The target was L-ectoine synthase from Planctomycetota.

Target sequence: MPTATRGYLVRRAADAPTVPCPCGDSTRILTAADGAPLSLHVTSIRDAVRHYHRETTEVYYILSGTGKMELNGDWVDVEAGTVLWVEPGTRHRLVSKTGVTTVVVALPAFNPEDEFFD

Starting nanobody, numbered sequentially rather than by an antibody scheme: QVQLQESGGGLVQPGGSLRLSCAASGFNFSDYSMYWVRQAPEKGLEWVSVIQSDGDYKYYADSVKGRFTVSRDNAKNTLYLQMNSLKPEDAAQYYCAKQIDEDDDELQDVRGQGTQVTVSS

All structures and rankings here came from computed predictions, not from measurements.

## Step 1: I100->P

In the binder's CDR3, I100 lay against target W75 and R93. With I100->P, predicted binding was stronger, and the variant became the parent sequence. Proline kept the W75 contact but lost R93. Elsewhere, binder Q52 gained a hydrogen bond to the backbone of target C21, and binder S33 now bonded to target D47 through its backbone. Proline restricts backbone rotation, so it may have helped by shaping the loop.

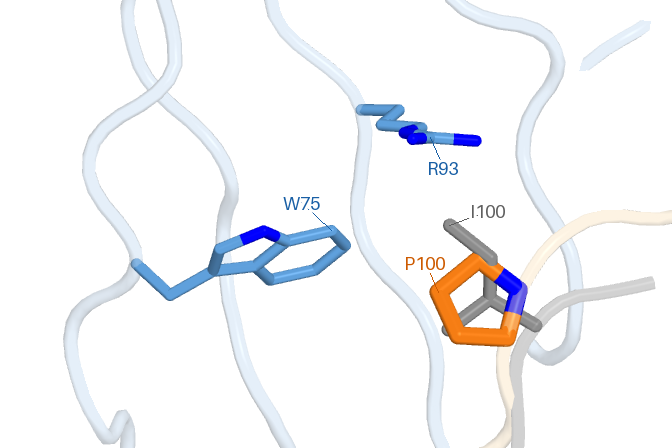
I100->P beside target W75 and R93, with the old side chain in gray, the new one in orange and target residues in blue. Dashes in these pictures mark polar contacts in a single prediction; the text goes by what most predictions agree on, which may be fewer bonds.

## Step 2: Y59->F

Y59->F removed the hydroxyl from a CDR2 ring that touched target P22 and F117. The variant ranked about level with the parent sequence and was not kept. Phenylalanine still met P22, though not F117, suggesting that the hydroxyl contributed little.

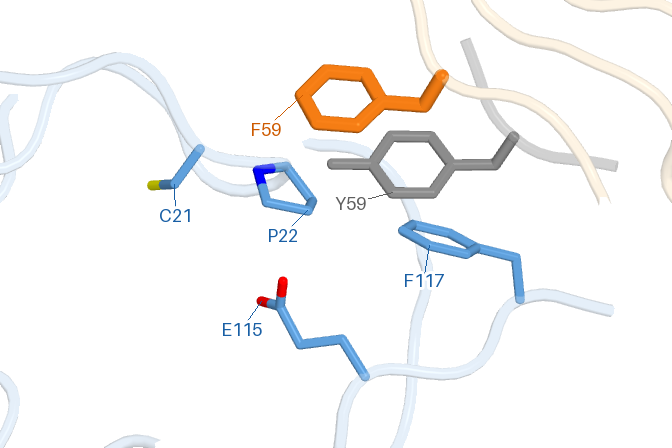
Y59->F with target C21, P22, E115 and F117.

## Step 3: D31->I

D31 in the binder's CDR1 only grazed target D47. D31->I left predicted binding essentially unchanged, and the parent sequence stood. Isoleucine was equally peripheral, which probably explained why exchanging a charge for a hydrocarbon mattered so little.

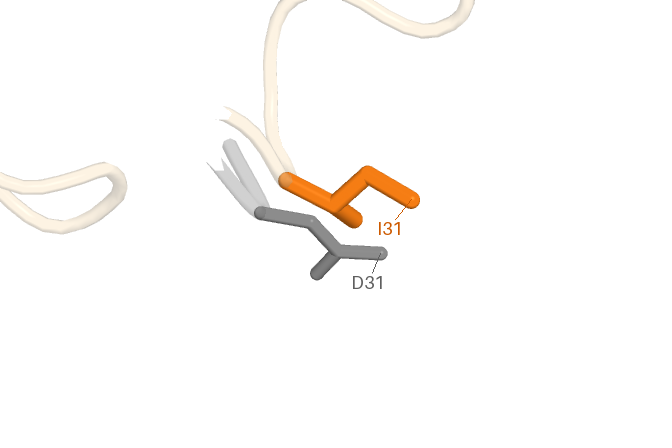
D31->I, with no target residue near enough to be drawn.

## Step 4: S33->V/D101->E

The backbone of binder S33 in CDR1 hydrogen-bonded to target D47, while D101 in CDR3 rested against target K97. The double mutant S33->V/D101->E ranked far lower and was discarded. Valine touched target D47 and V49 without the hydrogen bond, and glutamate found no steady partner. Hydrogen bonds from binder Y57 and Q99 also disappeared. The polar network seemed to have been disturbed, though either mutation could have been responsible.

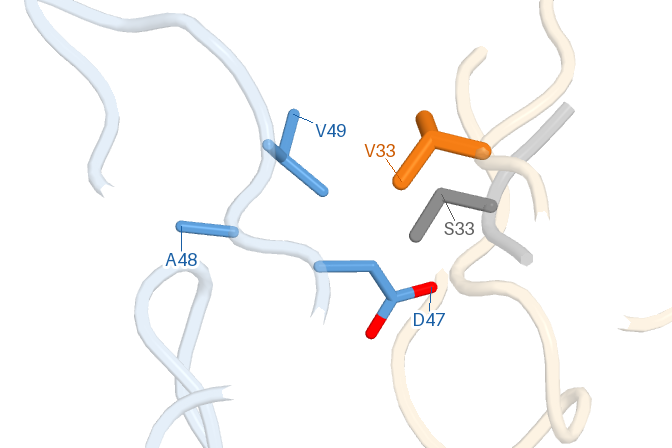
S33->V with target D47, A48 and V49.

## Step 5: Y59->F/D103->Q

Y59->F/D103->Q altered both the ring lying on target P22 and F117 and a CDR3 aspartate that formed a salt bridge with target K97. Predicted binding was much weaker, so the pair was dropped. Binder F59 retained P22, whereas Q103 made no lasting contact. Because Y59->F alone had been neutral, the likely cause was the loss of the negative charge facing K97.

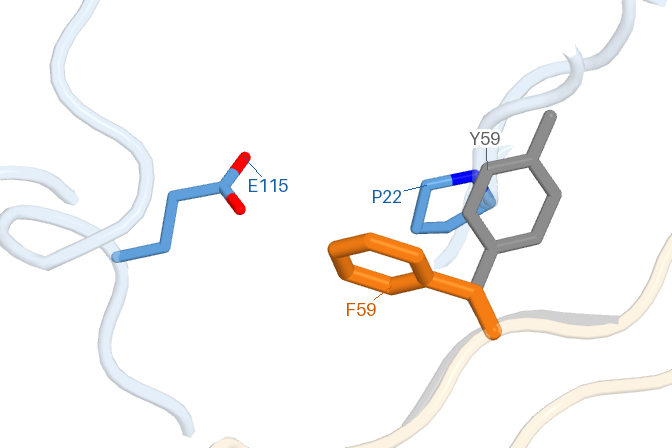
Y59->F near target P22 and E115, with the old binder laid onto the new pose.

## Step 6: E102->L

E102 in CDR3 lay against target K68, V95 and S96 and hydrogen-bonded to the backbone of K97. After E102->L, the design ranked far below the parent sequence, which was retained. Leucine kept the same packing partners but lost the hydrogen bond, and binder Q52 lost its bond to target C21. Packing alone apparently could not replace a carboxylate at a site flanked by lysines.

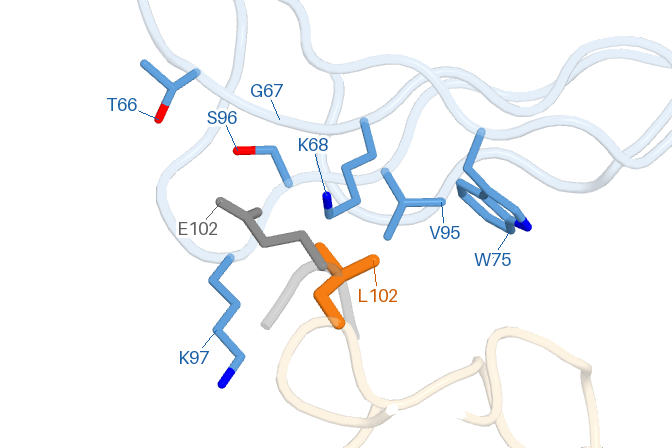
E102->L among target K68, W75, V95, S96 and K97.

## Step 7: D31->K/D103->Y

D31->K/D103->Y replaced two binder aspartates, the first at the fringe of target D47 and the second paired with target K97. This variant also ranked far lower and was set aside. It could not be placed reliably on the target, so no new contacts were available to explain the result. Loss of the K97 salt bridge would fit step 5, but an effect of the new lysine could not be excluded.

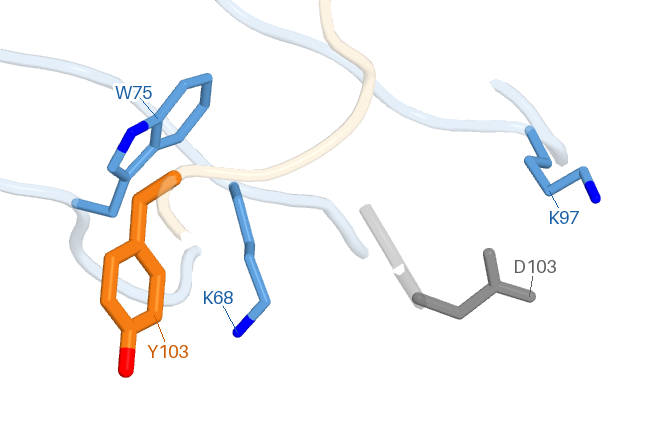
D103->Y near target K68, W75 and K97, with the variant laid onto the earlier design's pose.

## Step 8: Y59->V/L107->I

Binder Y59 contacted target P22 and F117, and L107 in CDR3 sat against target K68 and W75, its backbone hydrogen-bonded to W75. Y59->V/L107->I made predicted binding much weaker and was not carried forward. Valine scarcely reached F117, while isoleucine kept both neighbors but lost the backbone bond. Binder Y57 also lost its bond to target P20. Removal of the aromatic ring, branching close to the CDR3 backbone, or both may have been at fault.

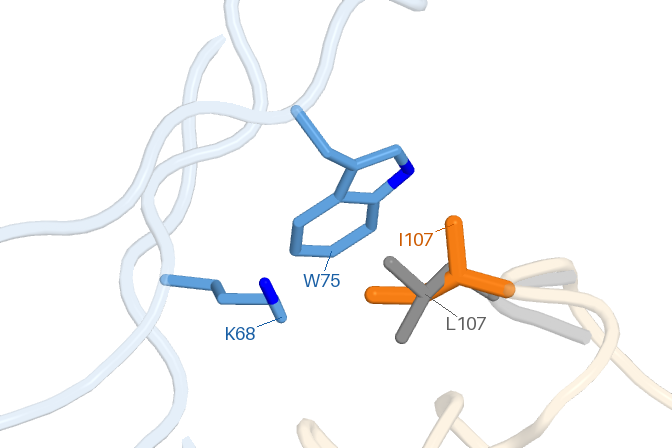
L107->I with target K68 and W75.

## Step 9: G55->E/E102->D

G55 in CDR2 had no steady contact with the target, whereas binder E102 touched target K68, V95 and S96 and bonded to the K97 backbone. G55->E/E102->D ranked higher, and both mutations entered the parent sequence.

Binder E55 stayed out of contact. The shorter D102 preserved the glutamate's interactions and added target G67, while binder Q52 and Q99 gained packing against target P22 and V95, respectively. A closer fit of the acidic side chain was a plausible explanation, although neither mutation was tested alone.

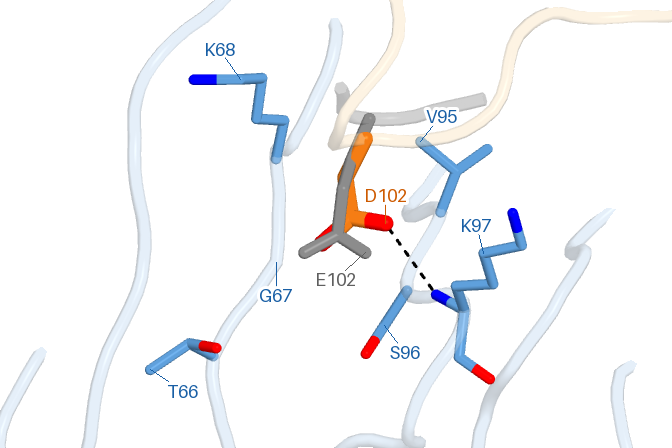
E102->D among target G67, K68, V95, S96 and K97.

## Step 10: Y32->K/Y57->R

Y32 in CDR1 only brushed target D47 and K97. Y57 in CDR2 lay on target C21 and P22 and hydrogen-bonded to the P20 backbone. Stronger predicted binding followed Y32->K/Y57->R, and this variant became the parent sequence.

Binder K32 packed against target D47 and formed a salt bridge with it. Binder R57 touched target P20, bonded to the backbones of C21 and G24, and paired with D25. Each new positive charge thus met a target carboxylate, which probably accounted for the gain, though their shares could not be separated.

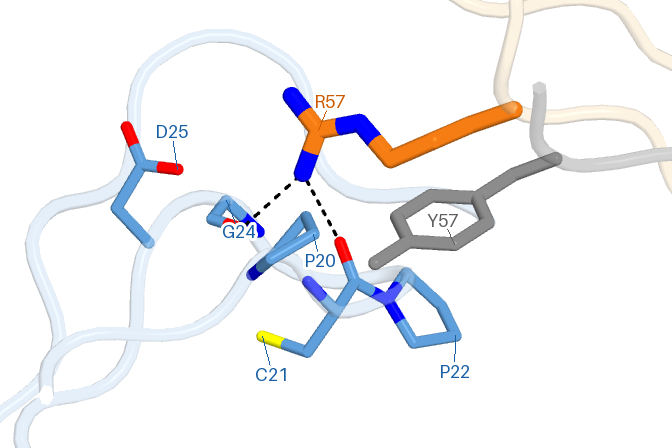
Y57->R with target P20, C21, P22, G24 and D25.

## Step 11: Q99->W/D103->W

Q99 in CDR3 hydrogen-bonded to target D47, R93 and the A48 backbone and also touched V95, while binder D103 paired with target K97. With Q99->W/D103->W, the design ranked far lower and was rejected. No dependable binding geometry emerged. The bulky indoles may have crowded the interface as well as removing polar partners, but this remained conjecture.

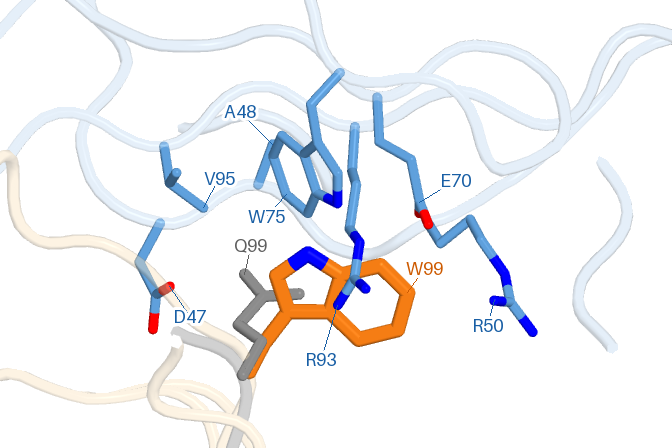
Q99->W near target D47, A48, R93 and V95, with the variant laid onto the earlier design's pose.

## Step 12: Q52->M

Q52 in CDR2 touched target P22 and V49 and hydrogen-bonded to the P22 backbone. Q52->M made no appreciable difference to the ranking, and glutamine was retained. Methionine kept both packing contacts without the hydrogen bond, suggesting that filling this space mattered more than polarity.

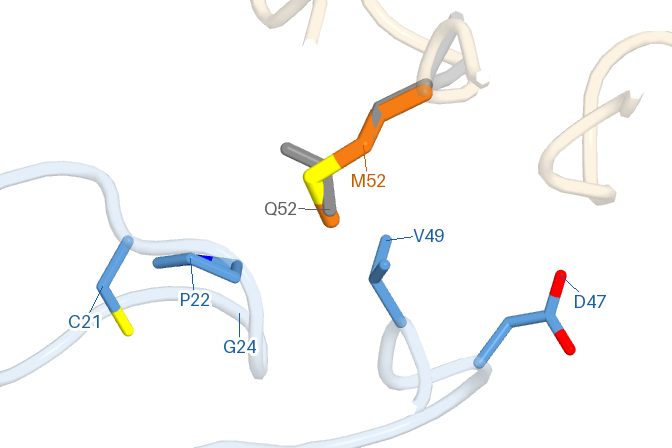
Q52->M with target C21, P22, G24, D47 and V49.

## Step 13: R57->K

R57->K conserved the charge of the binder residue that touched target P20, paired with D25 and bonded to the C21 and G24 backbones. Predicted binding was weaker, and arginine stayed. Lysine maintained the packing and the salt bridge but lost the backbone bonds. The broad guanidinium group could apparently serve several acceptors at once in a way that the amine did not.

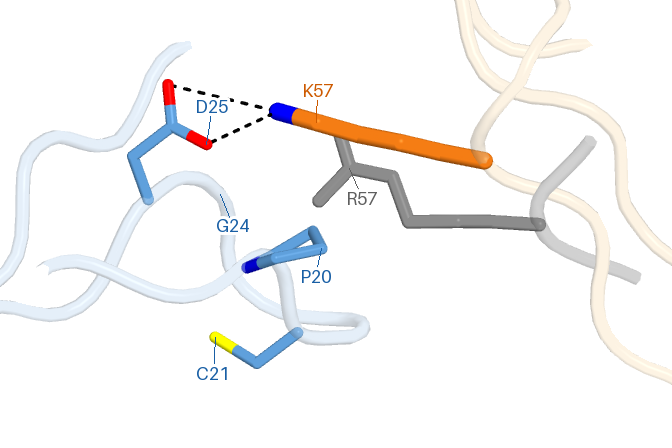
R57->K with target P20, C21, G24 and D25.

## Step 14: D102->N

Binder D102 nestled among target G67, K68, V95 and S96 and bonded to the K97 backbone. Its amide counterpart, D102->N, ranked far lower and was not adopted. Asparagine preserved all these interactions and even added packing against K97, so the contacts did not explain the decline. Lost attraction to target K68 and K97 was a reasonable inference, since both acids had been favored at this position and both neutral replacements had fared poorly.

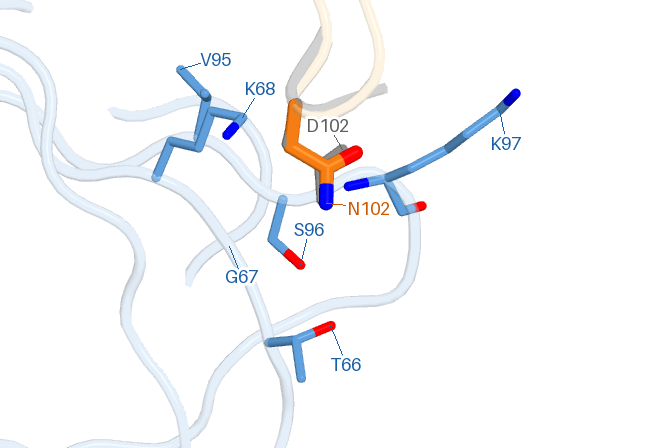
D102->N among target G67, K68, V95, S96 and K97.

## Step 15: R57->L/P100->L

Binder R57 engaged target P20, C21, G24 and D25, and binder P100 rested on target W75. Predicted binding became much weaker with R57->L/P100->L, leaving the parent sequence in place. The variant's position on the target was too uncertain to assign contacts. Leucine could supply neither arginine's polar interactions nor proline's backbone constraint, and either loss might have contributed.

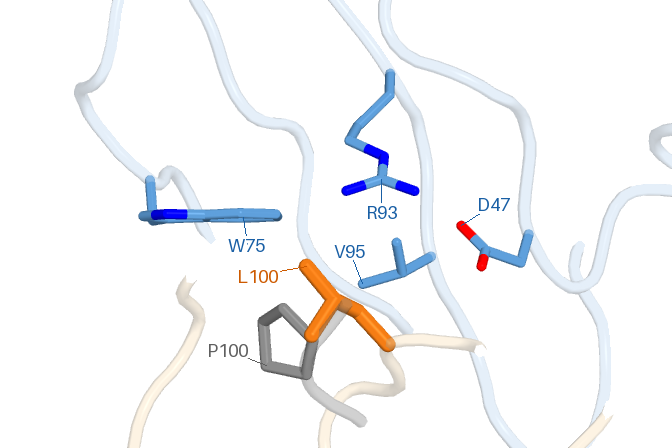
P100->L with target D47, W75, R93 and V95.

## Step 16: Q99->L/P100->L

Q99->L/P100->L changed adjacent CDR3 residues, the glutamine bonded to target D47, A48 and R93 and the proline lying on target W75. The variant ranked far below the parent sequence and was discarded.

The binder shifted on the target, with L99 touching D47 and V49 and L100 touching W75 and R93. The glutamine's hydrogen bonds were gone, as was the salt bridge from binder K32 to target D47. New interactions, including a salt bridge from binder D31 to target K97, evidently did not compensate. Disruption of the network around D47 was a likely cause, but it could not be assigned to one mutation.

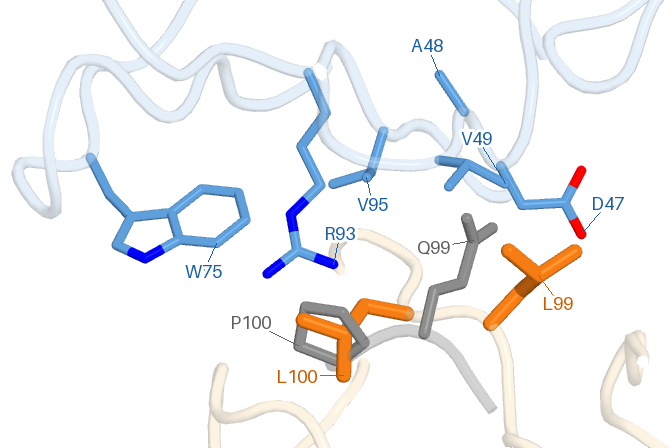
Q99->L/P100->L near target D47, V49, W75 and R93, with the old binder laid onto the new pose.

## The resulting design

The best design was the parent sequence established in step 10, which carried Y32->K/G55->E/Y57->R/I100->P/E102->D. It ranked far higher than the starting nanobody, and its interface was predicted with confidence.

Final sequence: QVQLQESGGGLVQPGGSLRLSCAASGFNFSDKSMYWVRQAPEKGLEWVSVIQSDEDRKYYADSVKGRFTVSRDNAKNTLYLQMNSLKPEDAAQYYCAKQPDDDDDELQDVRGQGTQVTVSS

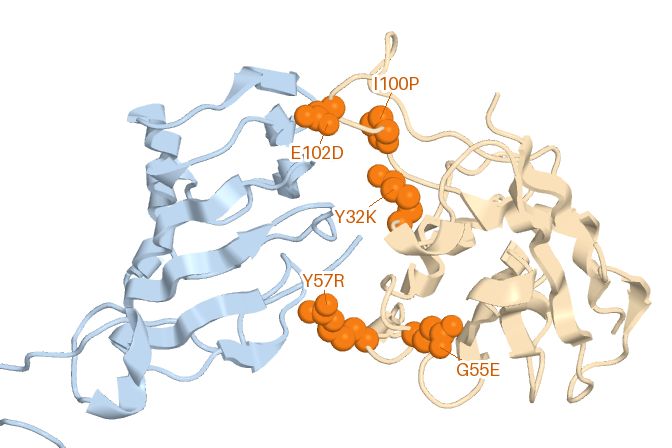
The final complex, with the target in pale blue, the binder in pale orange and side chains that differ from the start as orange spheres.

The predictions favored a binder whose charges matched separate patches of the target. On the acidic side, they preferred arginine at binder position 57, where it reached both target D25 and the nearby backbone, together with lysine at 32 facing target D47. On the basic side, they favored an acidic CDR3, with D102 near target K68 and K97 and D103 paired with K97. Between these patches, binder Q99 linked target D47, A48 and R93, and the backbone of binder S33 also held D47.

The favored packing came from binder P100 and L107 against target W75 and an aromatic ring at position 59 against target P22. Binder W47 on target F117 and D118, V50 on target V49, and D109 paired with target R93 also belonged to the modelled interface but were never varied. Binder positions 31 and 52 each tolerated a hydrophobic replacement without benefit.

The clearest changes to avoid were neutralizing binder position 102 or 103 and exchanging arginine for lysine at 57. Hydrophobic residues at 99, leucine at 100 and beta-branched residues at 33, 59 or 107 also accompanied much weaker predicted binding, although only in double mutants. Overall, the predictions favored keeping well-placed charges and hydrogen bonds over trading them for hydrophobic contact.